User: How does this 71-residue minibinder sit on its target, a DUF3887 domain-containing protein from Mycolicibacterium insubricum?

Target: MAVVALLLATMTGCSRHDDSTQPSPDAAQHAVALLDALVRGDTGDVTAEFDSTMRESLSADQLAVSWAGYQSMLGAYQSHGDPTQVARGDLTVVSVPLTMANAPGEFRVTFRPDGTVAGLWLLKAGVPIP

Starting design: NNSEALFRYAADGDPKAREATRAFFRLLDEIERTIRTDEEFERKLREFRREYREYFSDETFDWIRRVWEEQ

Reply: The binder's strand pairs with a target strand, with Leu6 and Phe7 making backbone hydrogen bonds to target Leu122. Their side chains rest against target Tyr70 and Met73 on a helix, while binder Tyr9 meets target Leu58, Ser66 and Leu120. Binder Phe25, Thr60 and Trp63 add packing. Salt bridges join binder Glu4 and Glu59 to target Lys124, and binder Asp12 to target Arg112. All structures and outcomes here are predictions about the interface, untested by experiment.

User: What happens with F7M and A10I?

Reply: Computed binding goes down, so the starting design remains the current lead. Binder Phe7 lies among target Ser66, Gly69, Tyr70, Met73 and Leu122, while binder Ala10 only grazes target Met54 and Ser57. The variant cannot be placed reliably. Flexible methionine may replace a flat ring poorly, or isoleucine may crowd the strand.

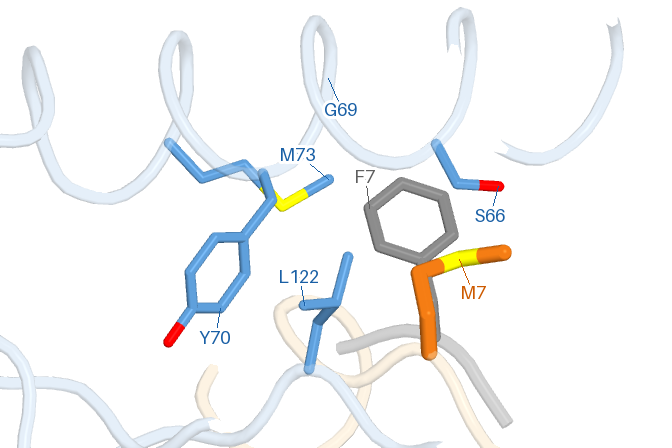
F7M beside target Ser66, Gly69, Tyr70, Met73 and Leu122, with the old side chain gray, the new one orange and the target's residues blue. In every panel, a dashed line is a polar contact in that particular model; the text goes by what most predictions agree on, which may be fewer bonds.

User: What about S3P with D12E?

Reply: Computed binding is about the same, and neither is kept. Binder position 3 has no lasting target contact either way, and Glu12, longer but equally charged, preserves the salt bridge to target Arg112. Binder Glu4 loses its bridge to target Lys124 without evident cost.

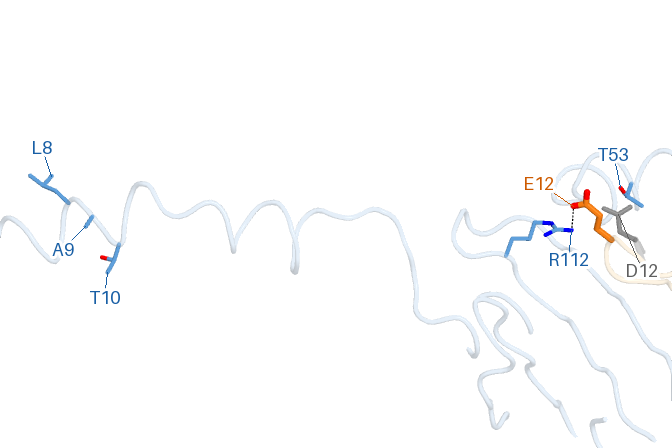
D12E with target residues including Thr53 and Arg112.

User: And Y9R with E54W?

Reply: The pair is predicted to diminish binding and is dropped. Binder Tyr9 lies against target Leu58 and Leu120 and hydrogen-bonds to target Ser66, whereas binder Glu54 makes no consistent contact. The new arrangement is uncertain, but charged arginine plausibly suits those leucines less than an aromatic ring does.

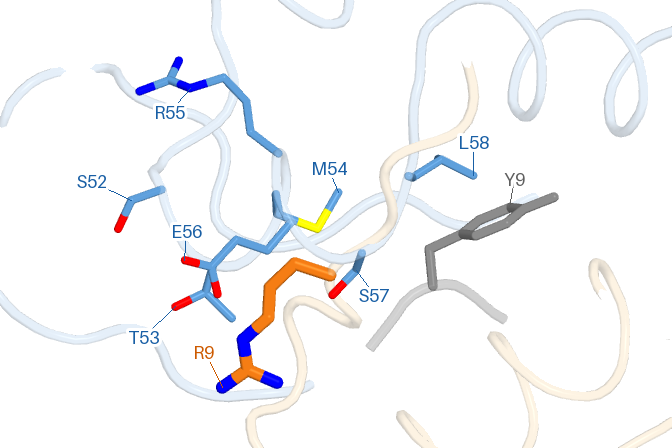
Y9R overlaid on the earlier design's pose, near target Met54, Ser57 and Leu58.

User: How do Y9F and E59S fare?

Reply: Computed binding goes up, making this the current lead. Binder Phe9 keeps tyrosine's packing partners, loses the hydrogen bond to target Ser66 and gains a backbone one with target Leu120. Binder Ser59 gives up the salt bridge to target Lys124. Longer strand pairing may outweigh those losses, though neither substitution is tested alone.

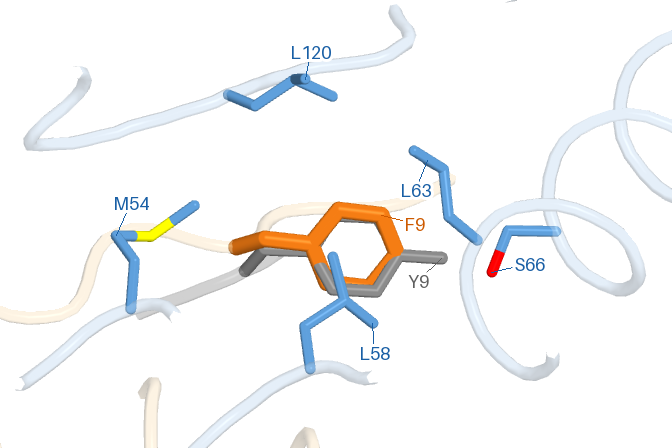
Y9F among target Met54, Leu58, Ser66 and Leu120.

User: What does F7Y do?

Reply: It leaves computed binding roughly level, so Phe7 stays. Tyrosine retains most of the packing and the backbone bond to target Leu122, but loses contact with target Gly69. A hydrogen bond from binder Trp63 to target Ser72 also disappears. The site seems to tolerate a hydroxyl without rewarding it.

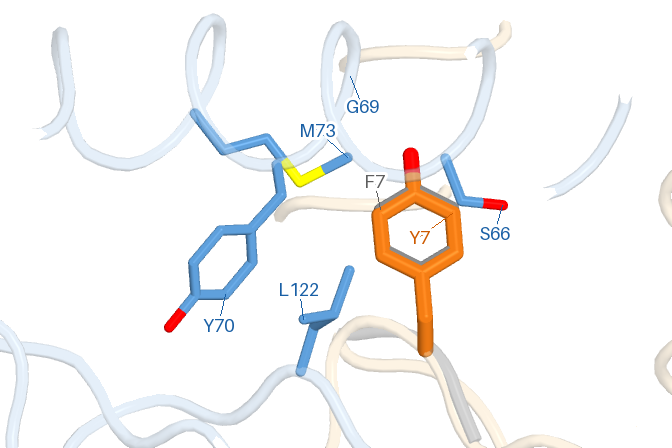
F7Y beside target Ser66, Gly69, Tyr70, Met73 and Leu122.

User: And F25L, in the binder's first helix?

Reply: This substitution is predicted to diminish binding and is discarded. Binder Phe25 leans on target Leu58 and Gln62 in the current lead. The variant has no dependable placement, but leucine is also hydrophobic, which suggests that the ring's size or shape matters, either for reaching the target or for supporting the binder's fold.

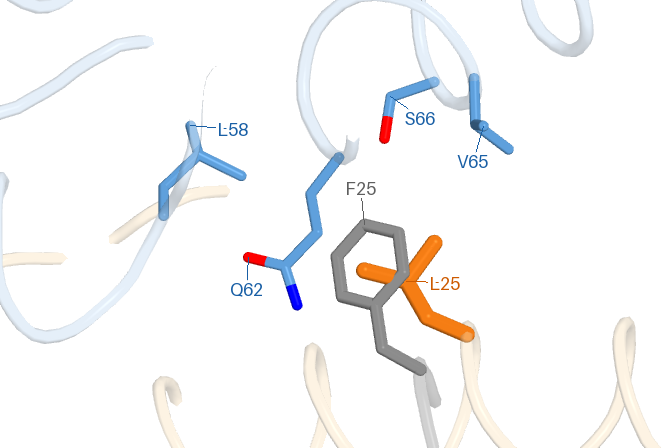
F25L near target Leu58, Gln62, Val65 and Ser66.

User: What comes of E4Y with F7A?

Reply: Computed binding goes down sharply, and the current lead stands. Binder Glu4 only brushes target Lys124 and Val127, whereas binder Phe7 fits between the target's helix and strand. The new contacts are unresolved. Shrinking the ring to a methyl group probably leaves a gap, although Tyr4 may share the blame.

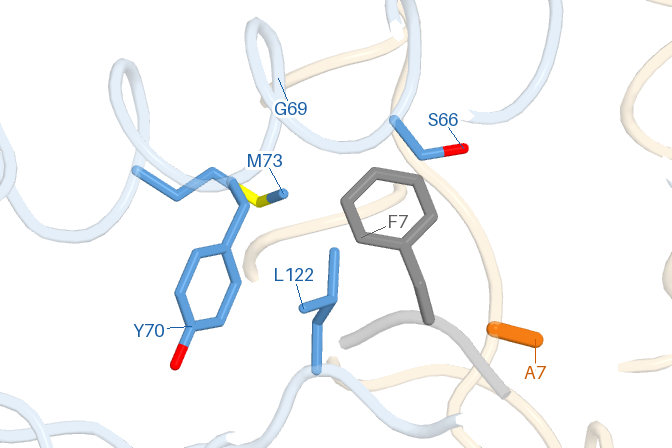
F7A overlaid on the earlier design's pose, with target Ser66, Gly69, Tyr70, Met73 and Leu122.

User: What does the round with R8Q show?

Reply: R8Q is predicted to boost binding and is carried forward. Both side chains lie against target Trp121, but contacts appear further along the binder: Phe9 with target Met54, Ala10 with target Trp121, and Ala11 with target Ala118. Shorter, neutral glutamine may let this stretch settle closer.

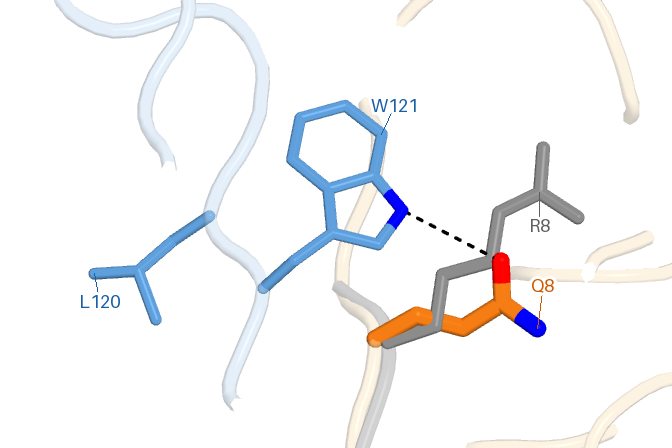
R8Q beside target Leu120 and Trp121.

User: And T60V, in the binder's third helix?

Reply: Computed binding goes up, and Val60 joins the current lead. Both residues touch target Met73. Valine has nearly threonine's shape with a methyl replacing the hydroxyl, which likely makes it a better neighbor for nonpolar methionine.

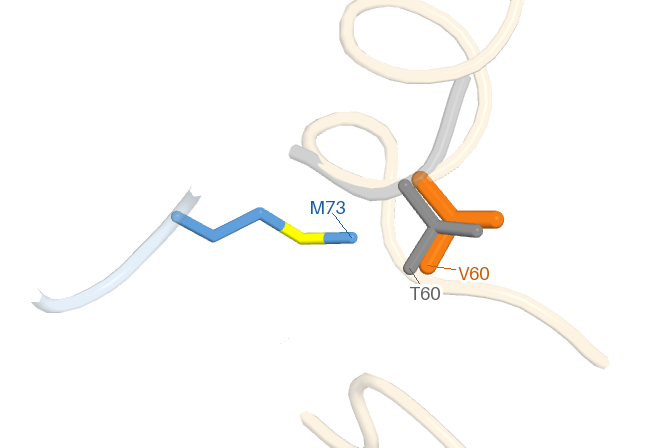
T60V beside target Met73.

User: What about A10S with S59E?

Reply: Together they are predicted to boost binding, and both are kept. Binder Ser10 touches target Trp121 just as alanine does. Binder Glu59 replaces serine's hydrogen bond to target Lys124 with a salt bridge, and rests against that lysine and target Met73. This could explain the gain, but an earlier improvement includes the reverse substitution, so Glu59's own share is uncertain.

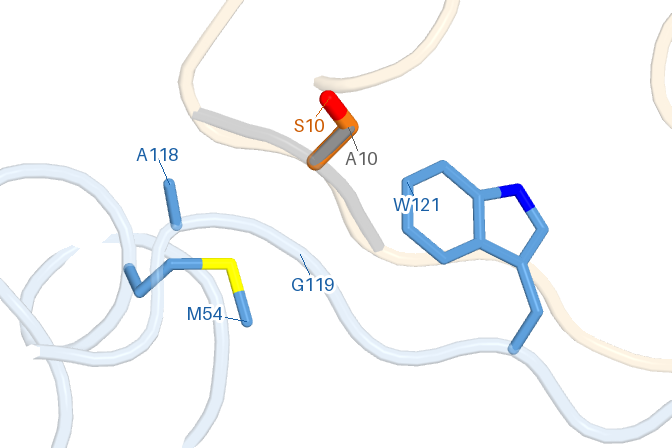
A10S near target Met54, Ala118, Gly119 and Trp121.

User: How does E4G with D12E compare?

Reply: Computed binding holds steady, so the current lead is unchanged. Binder Gly4 keeps a backbone hydrogen bond to target Lys124, while losing glutamate's salt bridge there and its packing with target Lys124 and Val127. Binder Glu12 still pairs with target Arg112. The side chain at position 4 appears dispensable.

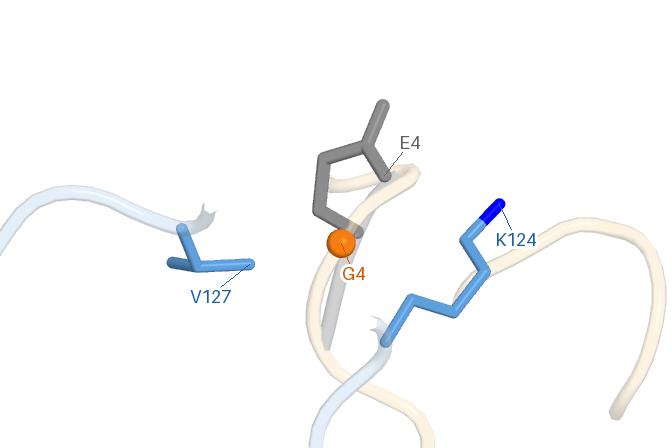
E4G beside target Lys124 and Val127.

User: What if E4G and D12E come with A5V and F24L?

Reply: Computed binding goes up, and all four are adopted. Binder Gly4 and Glu12 behave as in the previous round, pointing to the added pair as the difference. Binder Val5 nestles against target Leu123, which alanine hardly reaches, so extra hydrophobic contact is a plausible cause. Binder position 24 has no stable target contact before or after, but could act through the fold.

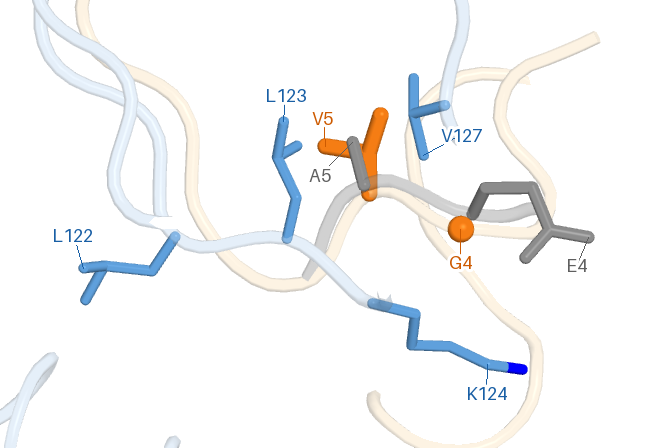
E4G and A5V near target Leu122, Leu123, Lys124 and Val127.

User: And F9Y with E59K?

Reply: Predicted binding is essentially unchanged, and neither is retained. Binder Tyr9 trades packing against target Ser66 for a hydrogen bond to it. Binder Lys59 loses the salt bridge to target Lys124, though it touches that residue and target Leu74. A gain and a loss may cancel, or both may be small.

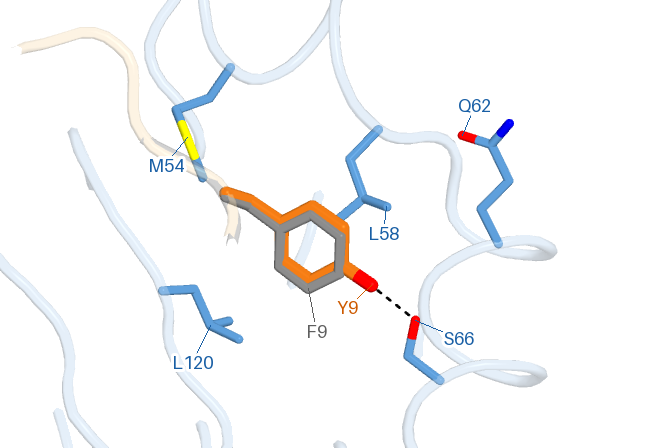
F9Y among target Met54, Leu58, Gln62, Ser66 and Leu120.

User: What about F9Y with T21A?

Reply: This combination is predicted to boost binding and becomes the current lead. Binder Tyr9 hydrogen-bonds to target Ser66 and keeps the backbone bond to target Leu120, while losing its packing against that leucine. The starting tyrosine lacks that backbone bond, so context may explain why swaps in both directions accompany gains. Neither residue at binder position 21 steadily contacts the target, though alanine may stabilize the helix. The credit cannot be divided.

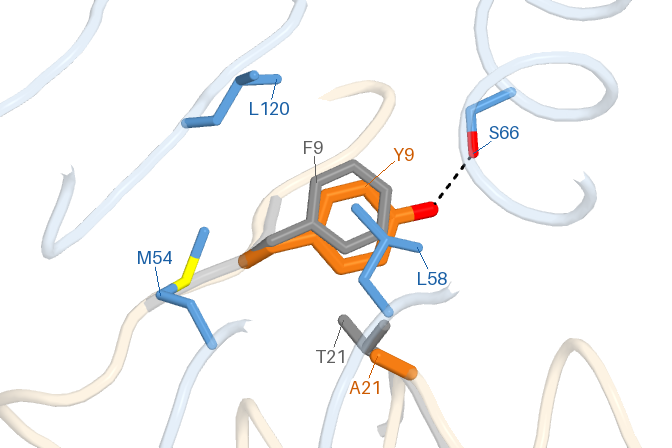
F9Y and T21A, with target Met54, Leu58, Ser66 and Leu120.

User: How do F7L and R18Y fare?

Reply: Computed binding goes down by a wide margin, and both are rejected. Binder Leu7 keeps contact with target Ser66 and the backbone bond to target Leu122, but loses target Gly69, Tyr70 and Met73. Binder Tyr18 engages target Thr53 and Ser57, which arginine only skims, and hydrogen-bonds to the serine. Those additions apparently cannot make up for the missing ring at position 7.

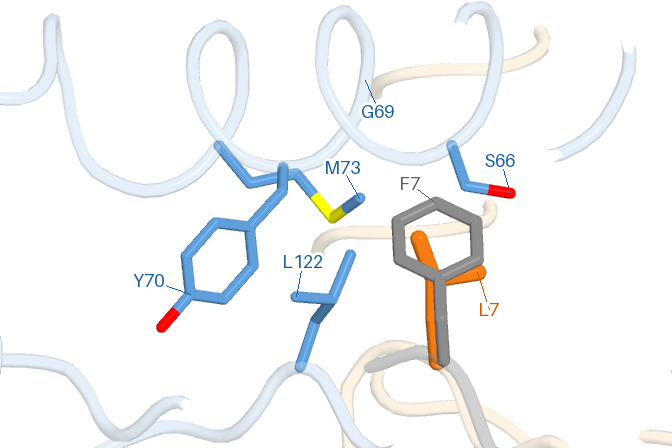
F7L beside target Ser66, Gly69, Tyr70, Met73 and Leu122.

User: What happens with G4E and S10A?

Reply: These reversions are predicted to diminish binding, so Gly4 and Ser10 stay. Binder Glu4 keeps the backbone bond to target Lys124 and adds contact with target Val127, while binder Ala10 still meets target Trp121. Binder Phe25 even gains contact with target Leu58. The contacts do not explain the decline.

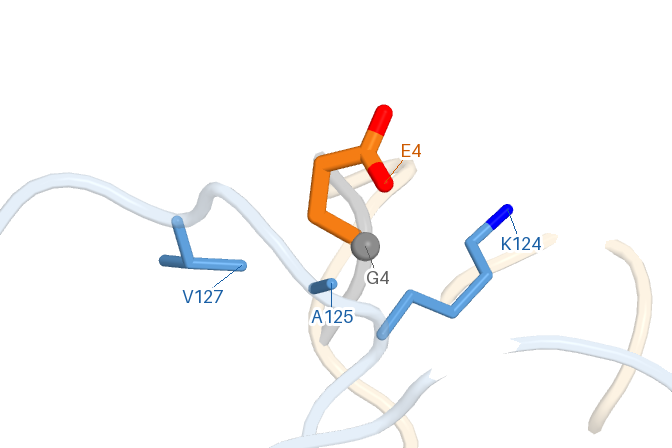
G4E near target Lys124, Ala125 and Val127.

User: And Q8K with Y9D?

Reply: Computed binding goes down steeply, leaving the current lead in place. There, binder Gln8 rests on target Trp121, and binder Tyr9 on target Met54, Leu58 and Ser66. No trustworthy arrangement emerges for the variant. Short, charged aspartate probably suits that largely nonpolar patch badly, and Lys8 may undo the benefit of replacing arginine.

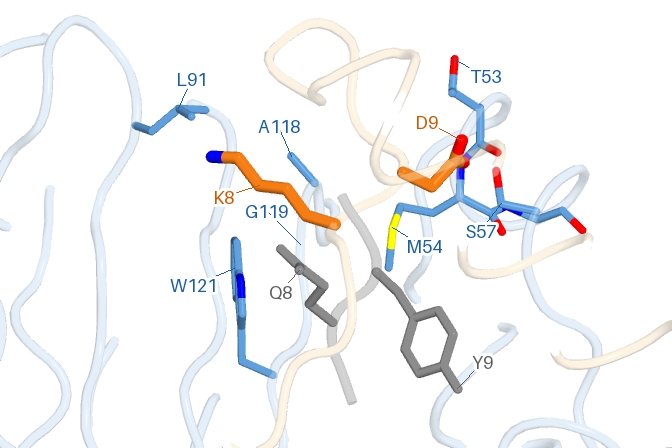
Y9D and Q8K overlaid on the earlier design's pose, near target Met54, Ser57, Ala118 and Trp121.

User: Which design is best overall?

Reply: It is the current lead, whose predicted binding is far better than the starting design's and whose interface is modelled with confidence. It carries E4G, A5V, R8Q, A10S, D12E, T21A, F24L and T60V.

Final design: NNSGVLFQYSAEGDPKAREAARALFRLLDEIERTIRTDEEFERKLREFRREYREYFSDEVFDWIRRVWEEQ

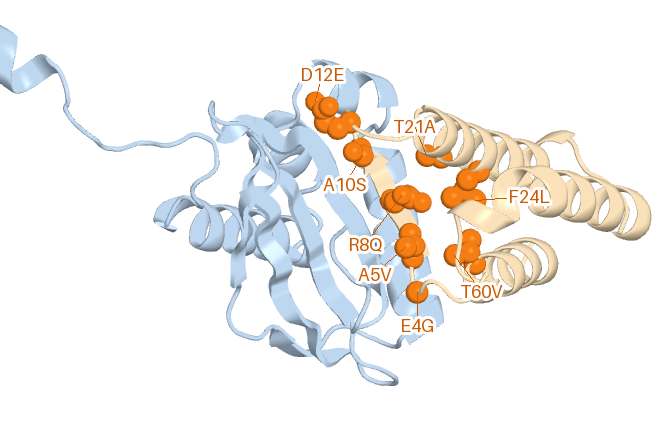
The final complex, with the target pale blue, the binder pale orange and side chains that differ from the start as orange spheres.

User: What does this target want from a binder?

Reply: The predictions favor an extended segment whose backbone pairs with the target, from binder Gly4 at target Lys124 to binder Ala11 at target Ala118. Two aromatic residues appear to anchor it: phenylalanine or tyrosine at position 7 against target Tyr70 and Met73, and either ring at position 9 against target Met54, Leu58 and Ser66. Neutral Gln8 is favored over arginine beside target Trp121.

Around that segment, they favor binder Phe25 near target Gln62 and Val65, and nonpolar Val60 on target Met73, which binder Leu6 and Trp63 also cover. Less firmly supported are binder Val5 on target Leu123, Ser10 on target Trp121, and acids at binder positions 12 and 59 facing target Arg112 and Lys124. The predictions argue against giving up the rings at binder positions 7, 9 and 25, whether for aliphatic side chains at 7 and 25 or for a charge at 9.